Shaping a nanobody against the cysteine-rich CPCC protein

A histidine sits on a loop of our target, the cysteine-rich CPCC protein from Gammaproteobacteria. Its ring can donate a hydrogen bond, accept one, or lie against a nonpolar neighbour, so a binder has several ways to meet it. Our binder is a nanobody of 118 residues. All structures and effects of sequence changes described here are computed predictions, not measurements.

The target sequence: MFLDMREESRTVECPCCGYICLKSGEYGEICQICYWEYDEEVEFRGTNPSVLNHGLTLIEARNNFDQFGACEERLVQYCLPPEARKEYKHVSET

The starting nanobody: EVQLQASGGGLVQPGGSLRLSCAASGILVSSVDMSWYRQAPGKQREVVATIAEFGRIAYQDSVEGRFTISRDMAKNTVYLQMNSLKPEDTAVYFCNAKVYSRRPRQYWGQGTQVTVSS

Structure prediction before any mutation:
Amino acid sequence: MFLDMREESRTVECPCCGYICLKSGEYGEICQICYWEYDEEVEFRGTNPSVLNHGLTLIEARNNFDQFGACEERLVQYCLPPEARKEYKHVSET
Amino acid sequence: EVQLQASGGGLVQPGGSLRLSCAASGILVSSVDMSWYRQAPGKQREVVATIAEFGRIAYQDSVEGRFTISRDMAKNTVYLQMNSLKPEDTAVYFCNAKVYSRRPRQYWGQGTQVTVSS
């Protein structure tokens, strides 16, 4: 399976999980690690609810990622497990 | 194959109402996250309303109280009831489905034009 071959340069940080895992960071891009949907309108302060993310704030999503490994608990089964995340750079590692 | 068919747009006067429909095939509207987006001329496409798989709903502030998103499981269709329409609601409206897997996918319907003008 060649998932890496289909994931052209990923240079944009996901603000929820902190991994550099987004291709473009365009409105609505779904993070494959935590399933946060990129919403530039809420990233400024992190306290505004995101309509794209069903009313979650970025702060809530970050807390959920810390607890469950996903921006929402219901999505954890689809998110990359910690071992698979090693293929991506995290902003804390820079 | 997932297909979404949006319909119900039209020309309406300010204060009027329209109901948009998004008929889905290839997925169950109850098993995915469904959304309505809109795009006005010269503007970026923006989310208007969402209904999550488990039924949680969110609205853009500018439409909350005027628009209602809902699902009909028997018809496998999502609706957007738009009341108290304003000229600034003029846009092409699109329905969207987000299908969860290890590779998340989005599907888009064709747009349906809504024009609010006197």
């Amino acid at each position: 399976m060649f998932l890496d071959m289909r994931e052209e340069s990923r240079t944009v940080e996901c603000p929820c999980c902190g991994y550099i895992c987004l291709k473009s960071g365009e409105y609505g891009e779904i993070c494959q690690i935590c399933y946060w949907e990129y919403d530039e309108e809420v990233e400024f302060r992190g306290t505004n609810p995101s309509v794209l993310n069903h009313g979650l704030t970025l702060i809530e999503a970050r807390n959920n990622f810390d607890q469950f490994g996903a921006c929402e608990e219901r999505l954890v089964q689809y998110c990359l497990p910690p071992e698979a995340r090693k293929e991506y750079k995290h902003v804390s590692e820079t | 194959e997932v297909q979404l068919q949006a319909s119900g747009g039209g020309l309406v006067q300010p204060g009027g109402s329209l109901r948009l429909s998004c008929a889905a095939s290839g997925i169950l509207v109850s098993s995915v996250d469904m959304s309505w987006y809109r795009q006005a001329p010269g503007k970026q496409r923006e989310v208007v309303a969402t209904i999550a798989e488990f039924g949680r709903i969110a609205y853009q502030d500018s439409v909350e109280g005027r628009f209602t998103i809902s699902r009909d499981m028997a018809k496998n269709t999502v609706y957007l009831q738009m009341n108290s329409l304003k000229p600034e609601d003029t846009a092409v409206y699109f329905c969207n489905a987000k299908v969860y897997s290890r590779r998340p996918r989005q599907y888009w319907g064709q747009g349906t034009q809504v024009t609010v003008s006197s």

Numbering runs sequentially along each chain, with no antibody scheme. The histidine is the target's His54, and at the start it is surrounded by the binder's CDR2 loop and Asp33 of CDR1. The binder's CDR3 covers the target's strand residues Ile30, Tyr35 and Glu37 and helical residues Leu75 and Tyr78. Every swap is made in the binder, on the best design so far, which we call the incumbent.

We begin with Lys98His and Ser101Ile in CDR3, and the modelled interface deteriorates. Lys98 forms a salt bridge with the target's Glu37, whereas histidine, usually uncharged, offers a hydrogen bond. Ile101 gives up serine's backbone hydrogen bond to the target's Tyr35 and only grazes Tyr78. Either change could be responsible, and neither is kept.

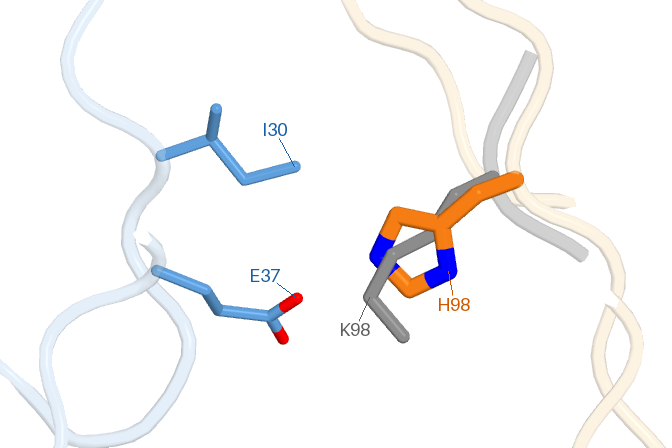
Lys98His beside the target's Ile30 and Glu37, with the old side chain gray, the new one orange and target residues blue. Here and below, any dashes link polar atoms that lie close in one sampled model; the text goes by what most predictions agree on, which may be fewer bonds.

With Asp33Trp in CDR1, the nanobody is predicted to bind more weakly. Aspartate makes a hydrogen bond to the target's His54 and a salt bridge to its Arg74. Tryptophan rests against both and reaches Leu75, but supplies neither polar interaction. Extra nonpolar surface seems a poor trade for a charge here, so Asp33 stays.

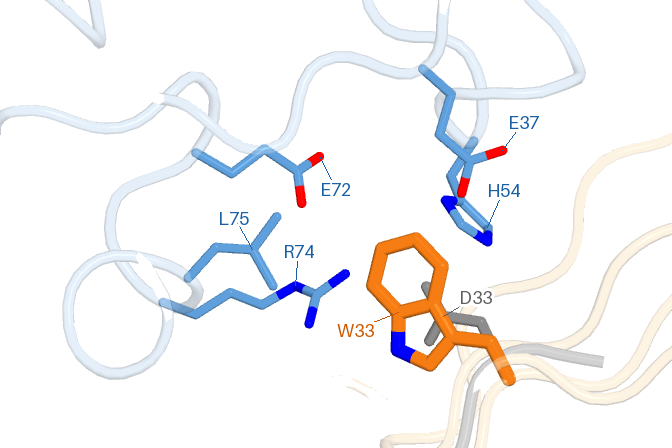
Asp33Trp with the target's His54, Arg74 and Leu75.

Next come Asp33Gln and, in CDR2, Ala52Tyr. Computed binding goes down sharply. The variant cannot be placed reliably on the target, so there are no new contacts to read. Glutamine removes the charge facing the target's Arg74, and tyrosine may crowd the spot where alanine touches His54, but both explanations are conjecture.

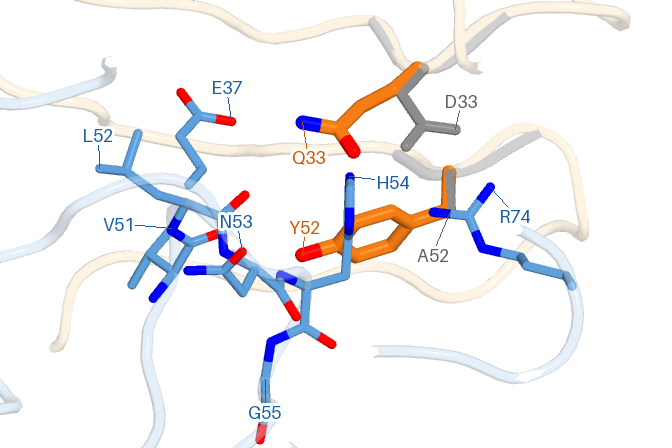
Ala52Tyr and Asp33Gln laid onto the earlier design's pose, near the target's His54 and Arg74.

Pairing Ala52Gln with Tyr100Ser in CDR3 leaves the modelled interface about level. Gln52 still touches the target's His54, reaches Arg74 and hydrogen-bonds to Glu72. Ser100 keeps the target's Tyr78 but loses the ring's contacts with Tyr35 and Leu75. Elsewhere the binder's Glu53 gains a salt bridge to Arg74, while its Asp33 loses the bond to His54. Gains and losses may cancel, and the starting design remains the incumbent.

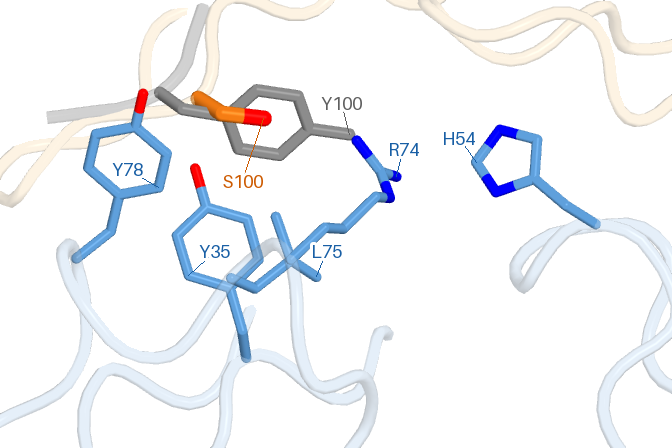
Tyr100Ser with the target's Tyr35, Leu75 and Tyr78.

Gln106Arg changes the far end of CDR3, and the modelled interface improves. Glutamine only brushes the target's Gly28 and Ile30, but the longer, positive arginine forms a salt bridge with Glu37. The binder's Glu53 and Tyr100 also gain a salt bridge and a hydrogen bond, respectively, to the target's Arg74. The swap stands alone and so earns the credit, probably in part through charge pairing. This design becomes the incumbent.

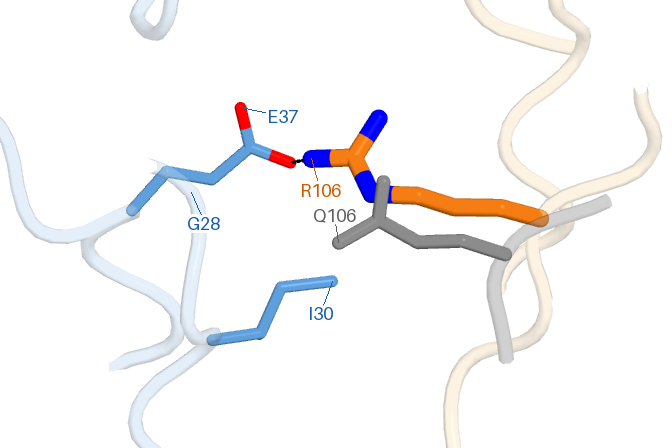
Gln106Arg with the target's Gly28, Ile30 and Glu37.

When Asp33Ser is combined with Arg56Phe in CDR2, computed binding goes down. Serine preserves the hydrogen bond to the target's His54 but not the salt bridge to Arg74. Phe56 touches His54 as arginine does, while the binder's Thr50 loses its contact with that ring and its bond to the backbone of the target's Val51. The missing charge at position 33 is again a suspect, though the second swap prevents a firm verdict.

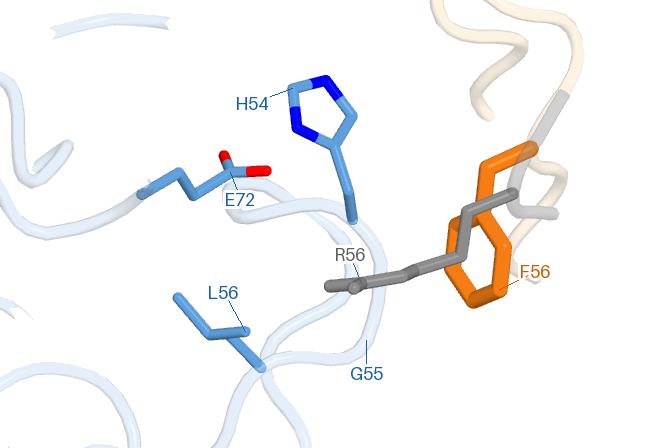
Arg56Phe near the target's His54, Gly55 and Glu72.

Ser101Leu, on its own, is predicted to bind more weakly. The backbone hydrogen bond to the target's Tyr35 disappears, and leucine finds only the edge of Tyr78. A backbone bond needs no particular side chain, so its loss suggests that the loop shifts, although that alone need not explain the decline. Serine stays.

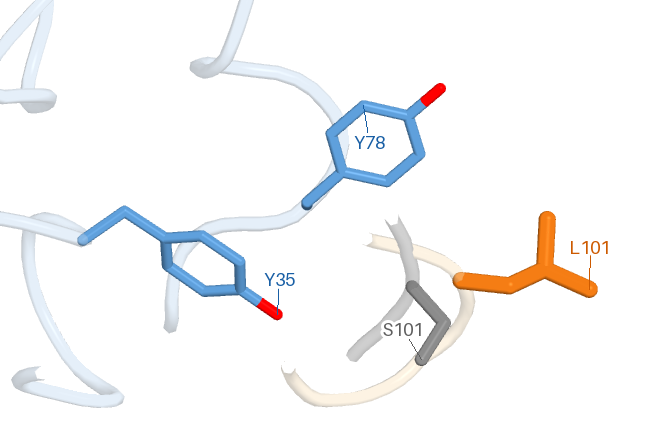
Ser101Leu with the target's Tyr35 and Tyr78.

Arg106His makes little difference to computed binding. The salt bridge to the target's Glu37 becomes a hydrogen bond, and histidine also touches Ile30 and bonds to the backbone of Gly28. A well-placed polar ring can apparently stand in for the charge. A tie does not displace the incumbent, so Arg106 remains.

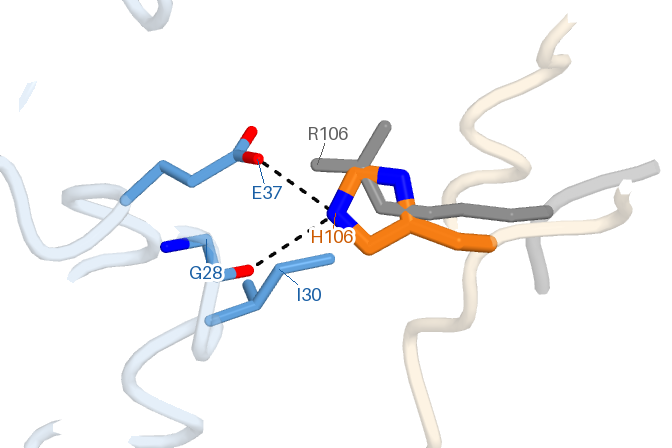
Arg106His with the target's Gly28, Ile30 and Glu37.

After Pro104Tyr in CDR3, the modelled interface is much the same. Both rings lie against the target's Ile30 and Tyr35. The binder's Lys98 loses close contact with Ile30 and Glu37, and its Tyr100 loses the bond to Arg74. The patch seems to accept either ring without rewarding the larger one, and proline stays.

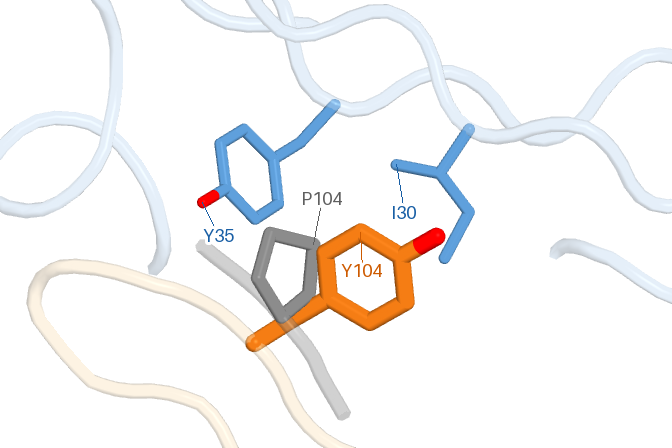
Pro104Tyr with the target's Ile30 and Tyr35.

Lys98Ile is predicted to bind about as tightly as the incumbent. Isoleucine keeps the contact with the target's Ile30 and surrenders the salt bridge to Glu37, while the binder's Arg102 gains a backbone bond to Tyr35. Perhaps the lysine is dispensable now that the binder's Arg106 also pairs with Glu37. The swap is not adopted.

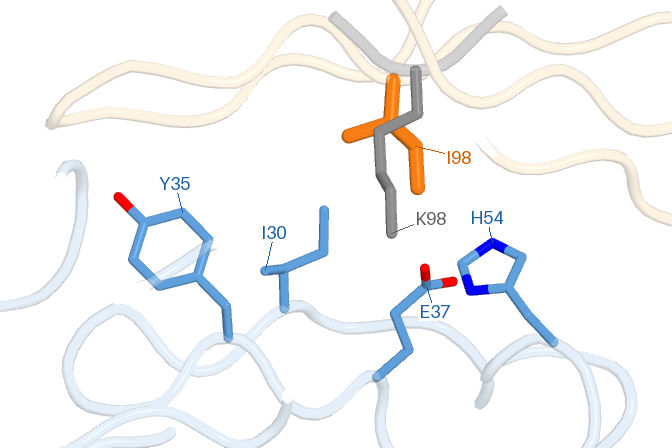
Lys98Ile near the target's Ile30, Tyr35 and Glu37.

Now take Phe54Leu in CDR2 with Arg102Tyr in CDR3. Computed binding holds steady. Leucine lies against the target's Arg74 as phenylalanine does, suggesting that an aromatic ring is unnecessary there. Arg102 skims the target's Gln32 and the stretch around Tyr78, and tyrosine merely skims Tyr35 instead. The incumbent stands.

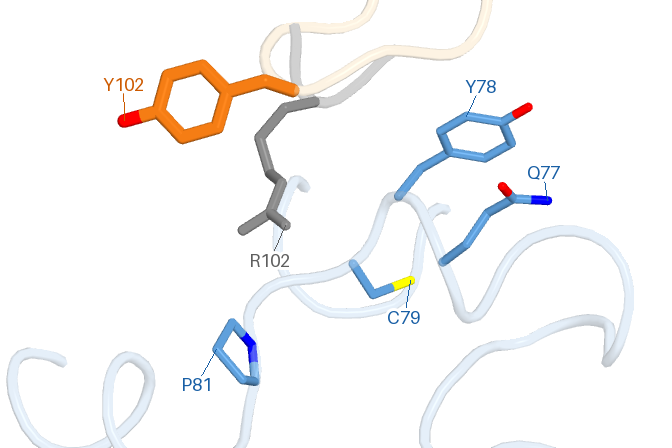
Arg102Tyr near the target's Gln77, Tyr78, Cys79 and Pro81.

Phe54Leu returns with Ser101Gln, and the modelled interface scarcely changes. Leu54 again meets the target's Arg74. Gln101 loses the backbone bond to the target's Tyr35 and grazes Tyr78, just as Leu101 does, yet this design shows no net penalty. The contacts do not explain the difference, and neither swap is kept.

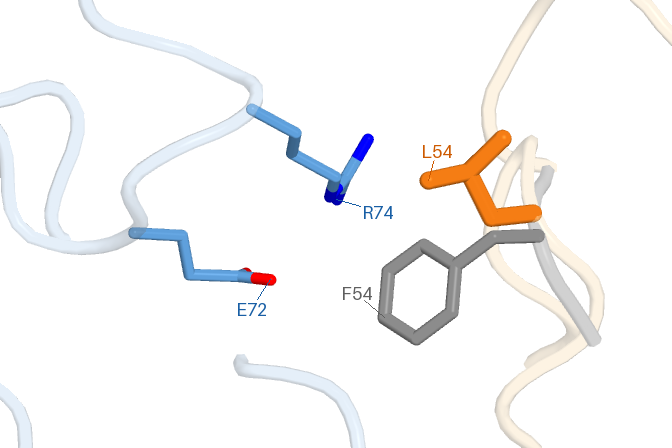
Phe54Leu with the target's Glu72 and Arg74.

For Ala58Pro in CDR2 plus Ser101Tyr, computed binding is essentially unchanged. Proline keeps alanine's contacts with the target's Val51 and His54 and adds Gly55, though the binder's Thr50, Ala52 and Glu53 lose contacts nearby. Tyr101 also forgoes the bond to the target's Tyr35, so a design can evidently do without it. The incumbent carries on.

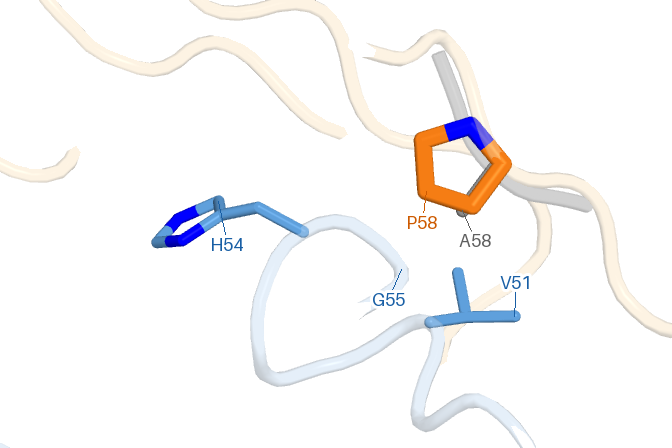
Ala58Pro with the target's Val51, His54 and Gly55.

The design carrying Arg56Asn and Pro104Glu is predicted to bind more weakly. The short asparagine hardly reaches the target's His54. Glutamate keeps Ile30 but loses Tyr35, and puts a charge on a largely nonpolar patch. Each swap thins the contact with a target ring, and either could account for the result. Both are dropped.

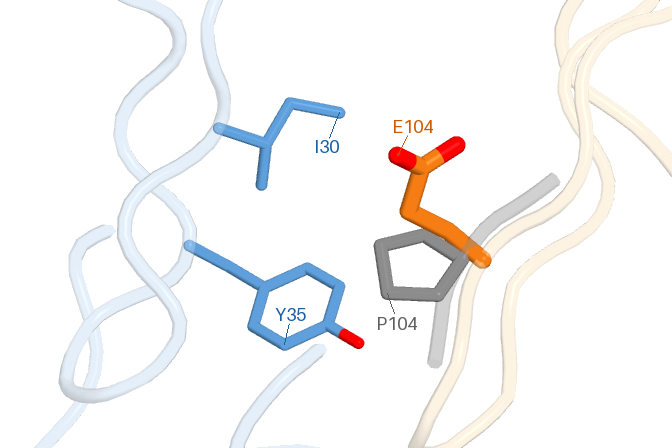
Pro104Glu with the target's Ile30 and Tyr35.

With Tyr100Phe and Arg102His, both in CDR3, computed binding goes up. Phenylalanine retains the target's Leu75 and Tyr78, but loses Tyr35 and, lacking a hydroxyl, the hydrogen bond to Arg74. His102 replaces arginine's glancing contacts with a backbone hydrogen bond to the target's Gln32. The binder's Asp33 also loses its bond to His54. A better-seated loop is a plausible reason for the gain, but we cannot divide the credit. Both swaps enter the new incumbent.

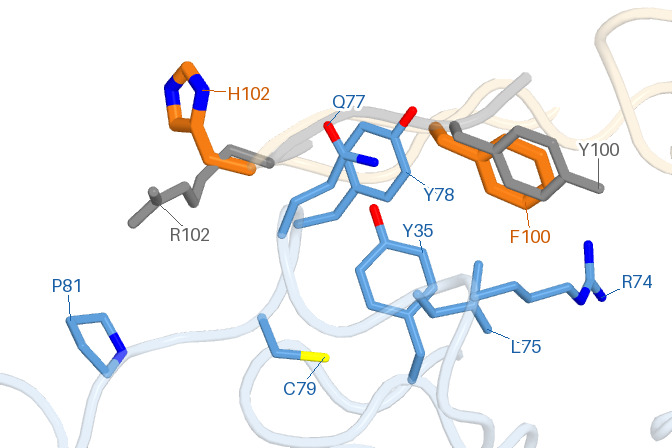
Tyr100Phe and Arg102His near the target's Tyr35, Arg74, Leu75 and Tyr78.

Ala52Gln is tried again, this time with Ser101Gly, and the modelled interface deteriorates. Gln52 once more reaches the target's Arg74 and Glu72, and glycine preserves the backbone bond to Tyr35. The binder's Asp33 and Thr50 gain bonds to His54, but its Phe54 leaves Arg74, and His102 and Thr50 lose bonds to Gln32 and Val51, respectively. Glycine may loosen the loop, though the contacts single out no cause. Neither swap is kept.

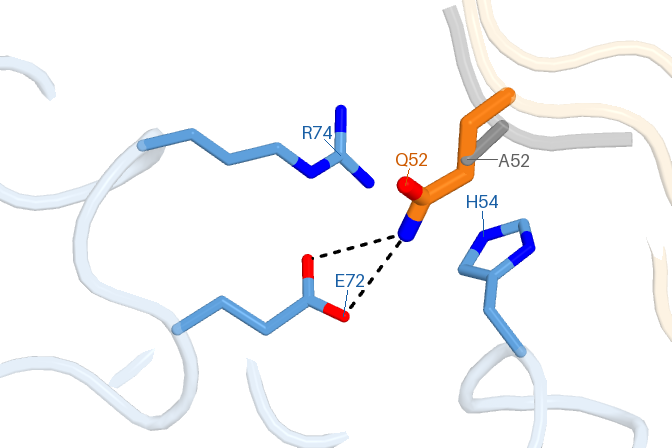
Ala52Gln with the target's His54, Glu72 and Arg74.

Ala52Thr and Phe54Glu, together in CDR2, give a design predicted to bind more tightly. Threonine touches the target's His54 and extends to Arg74. Glu54 lies against Arg74 as phenylalanine does, with no salt bridge modelled, although its negative charge may suit that neighbour. The binder's Asp33 regains its bond to His54, while its Arg56 comes close to the like-charged Arg74. Neither swap is tested alone, and both are carried forward.

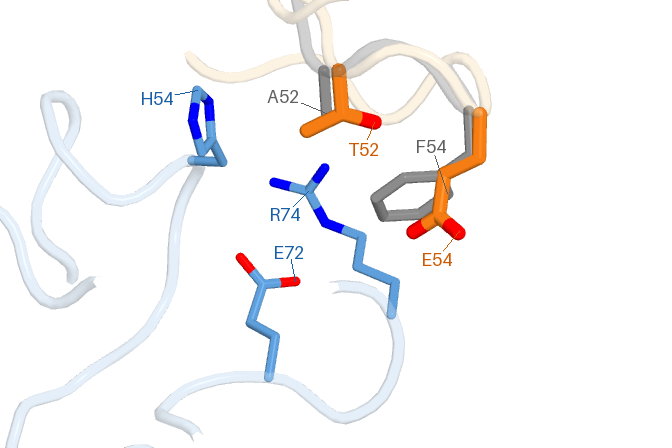
Ala52Thr and Phe54Glu with the target's His54, Glu72 and Arg74.

This last incumbent is the best design overall. It carries Ala52Thr, Phe54Glu, Tyr100Phe, Arg102His and Gln106Arg, and its confidently modelled interface is greatly improved over the start.

The final sequence: EVQLQASGGGLVQPGGSLRLSCAASGILVSSVDMSWYRQAPGKQREVVATITEEGRIAYQDSVEGRFTISRDMAKNTVYLQMNSLKPEDTAVYFCNAKVFSHRPRRYWGQGTQVTVSS

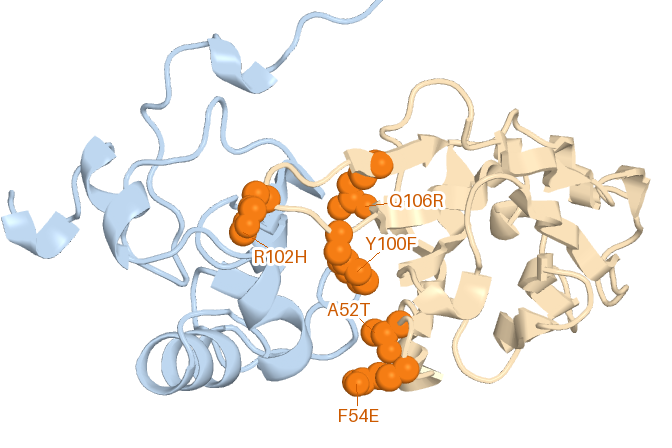
The whole final complex, with the target pale blue, the binder pale orange and side chains that differ from the start as orange spheres.

What does this target want? Around its His54 and Arg74, the predictions favor an acidic, polar binder surface. Asp33 has the strongest case, since every design replacing it fares worse. Glu53 also pairs with Arg74, and the modestly sized Thr52 helps in combination with Glu54. The binder's framework residues Tyr37 and Val47 cover the target's Val51 and Leu52 region, but their importance is untested.

In CDR3, the predictions favor a long positive side chain at position 106 facing the target's Glu37, with histidine a comparable alternative. With Arg106 present, position 98 can be nonpolar. Phe100 against the target's Leu75 and Tyr78 is favored jointly with His102, which in the final model bonds to Gln32 and Tyr78. A ring at position 104 suits the target's Ile30 and Tyr35. Serine remains the safest choice at 101, where no design with a replacement improves.

The predictions argue against removing the charge at binder position 33 or putting leucine at 101. More tentatively, because these swaps come only in pairs, they discourage tyrosine at 52, replacing Arg56, and glutamate at 104.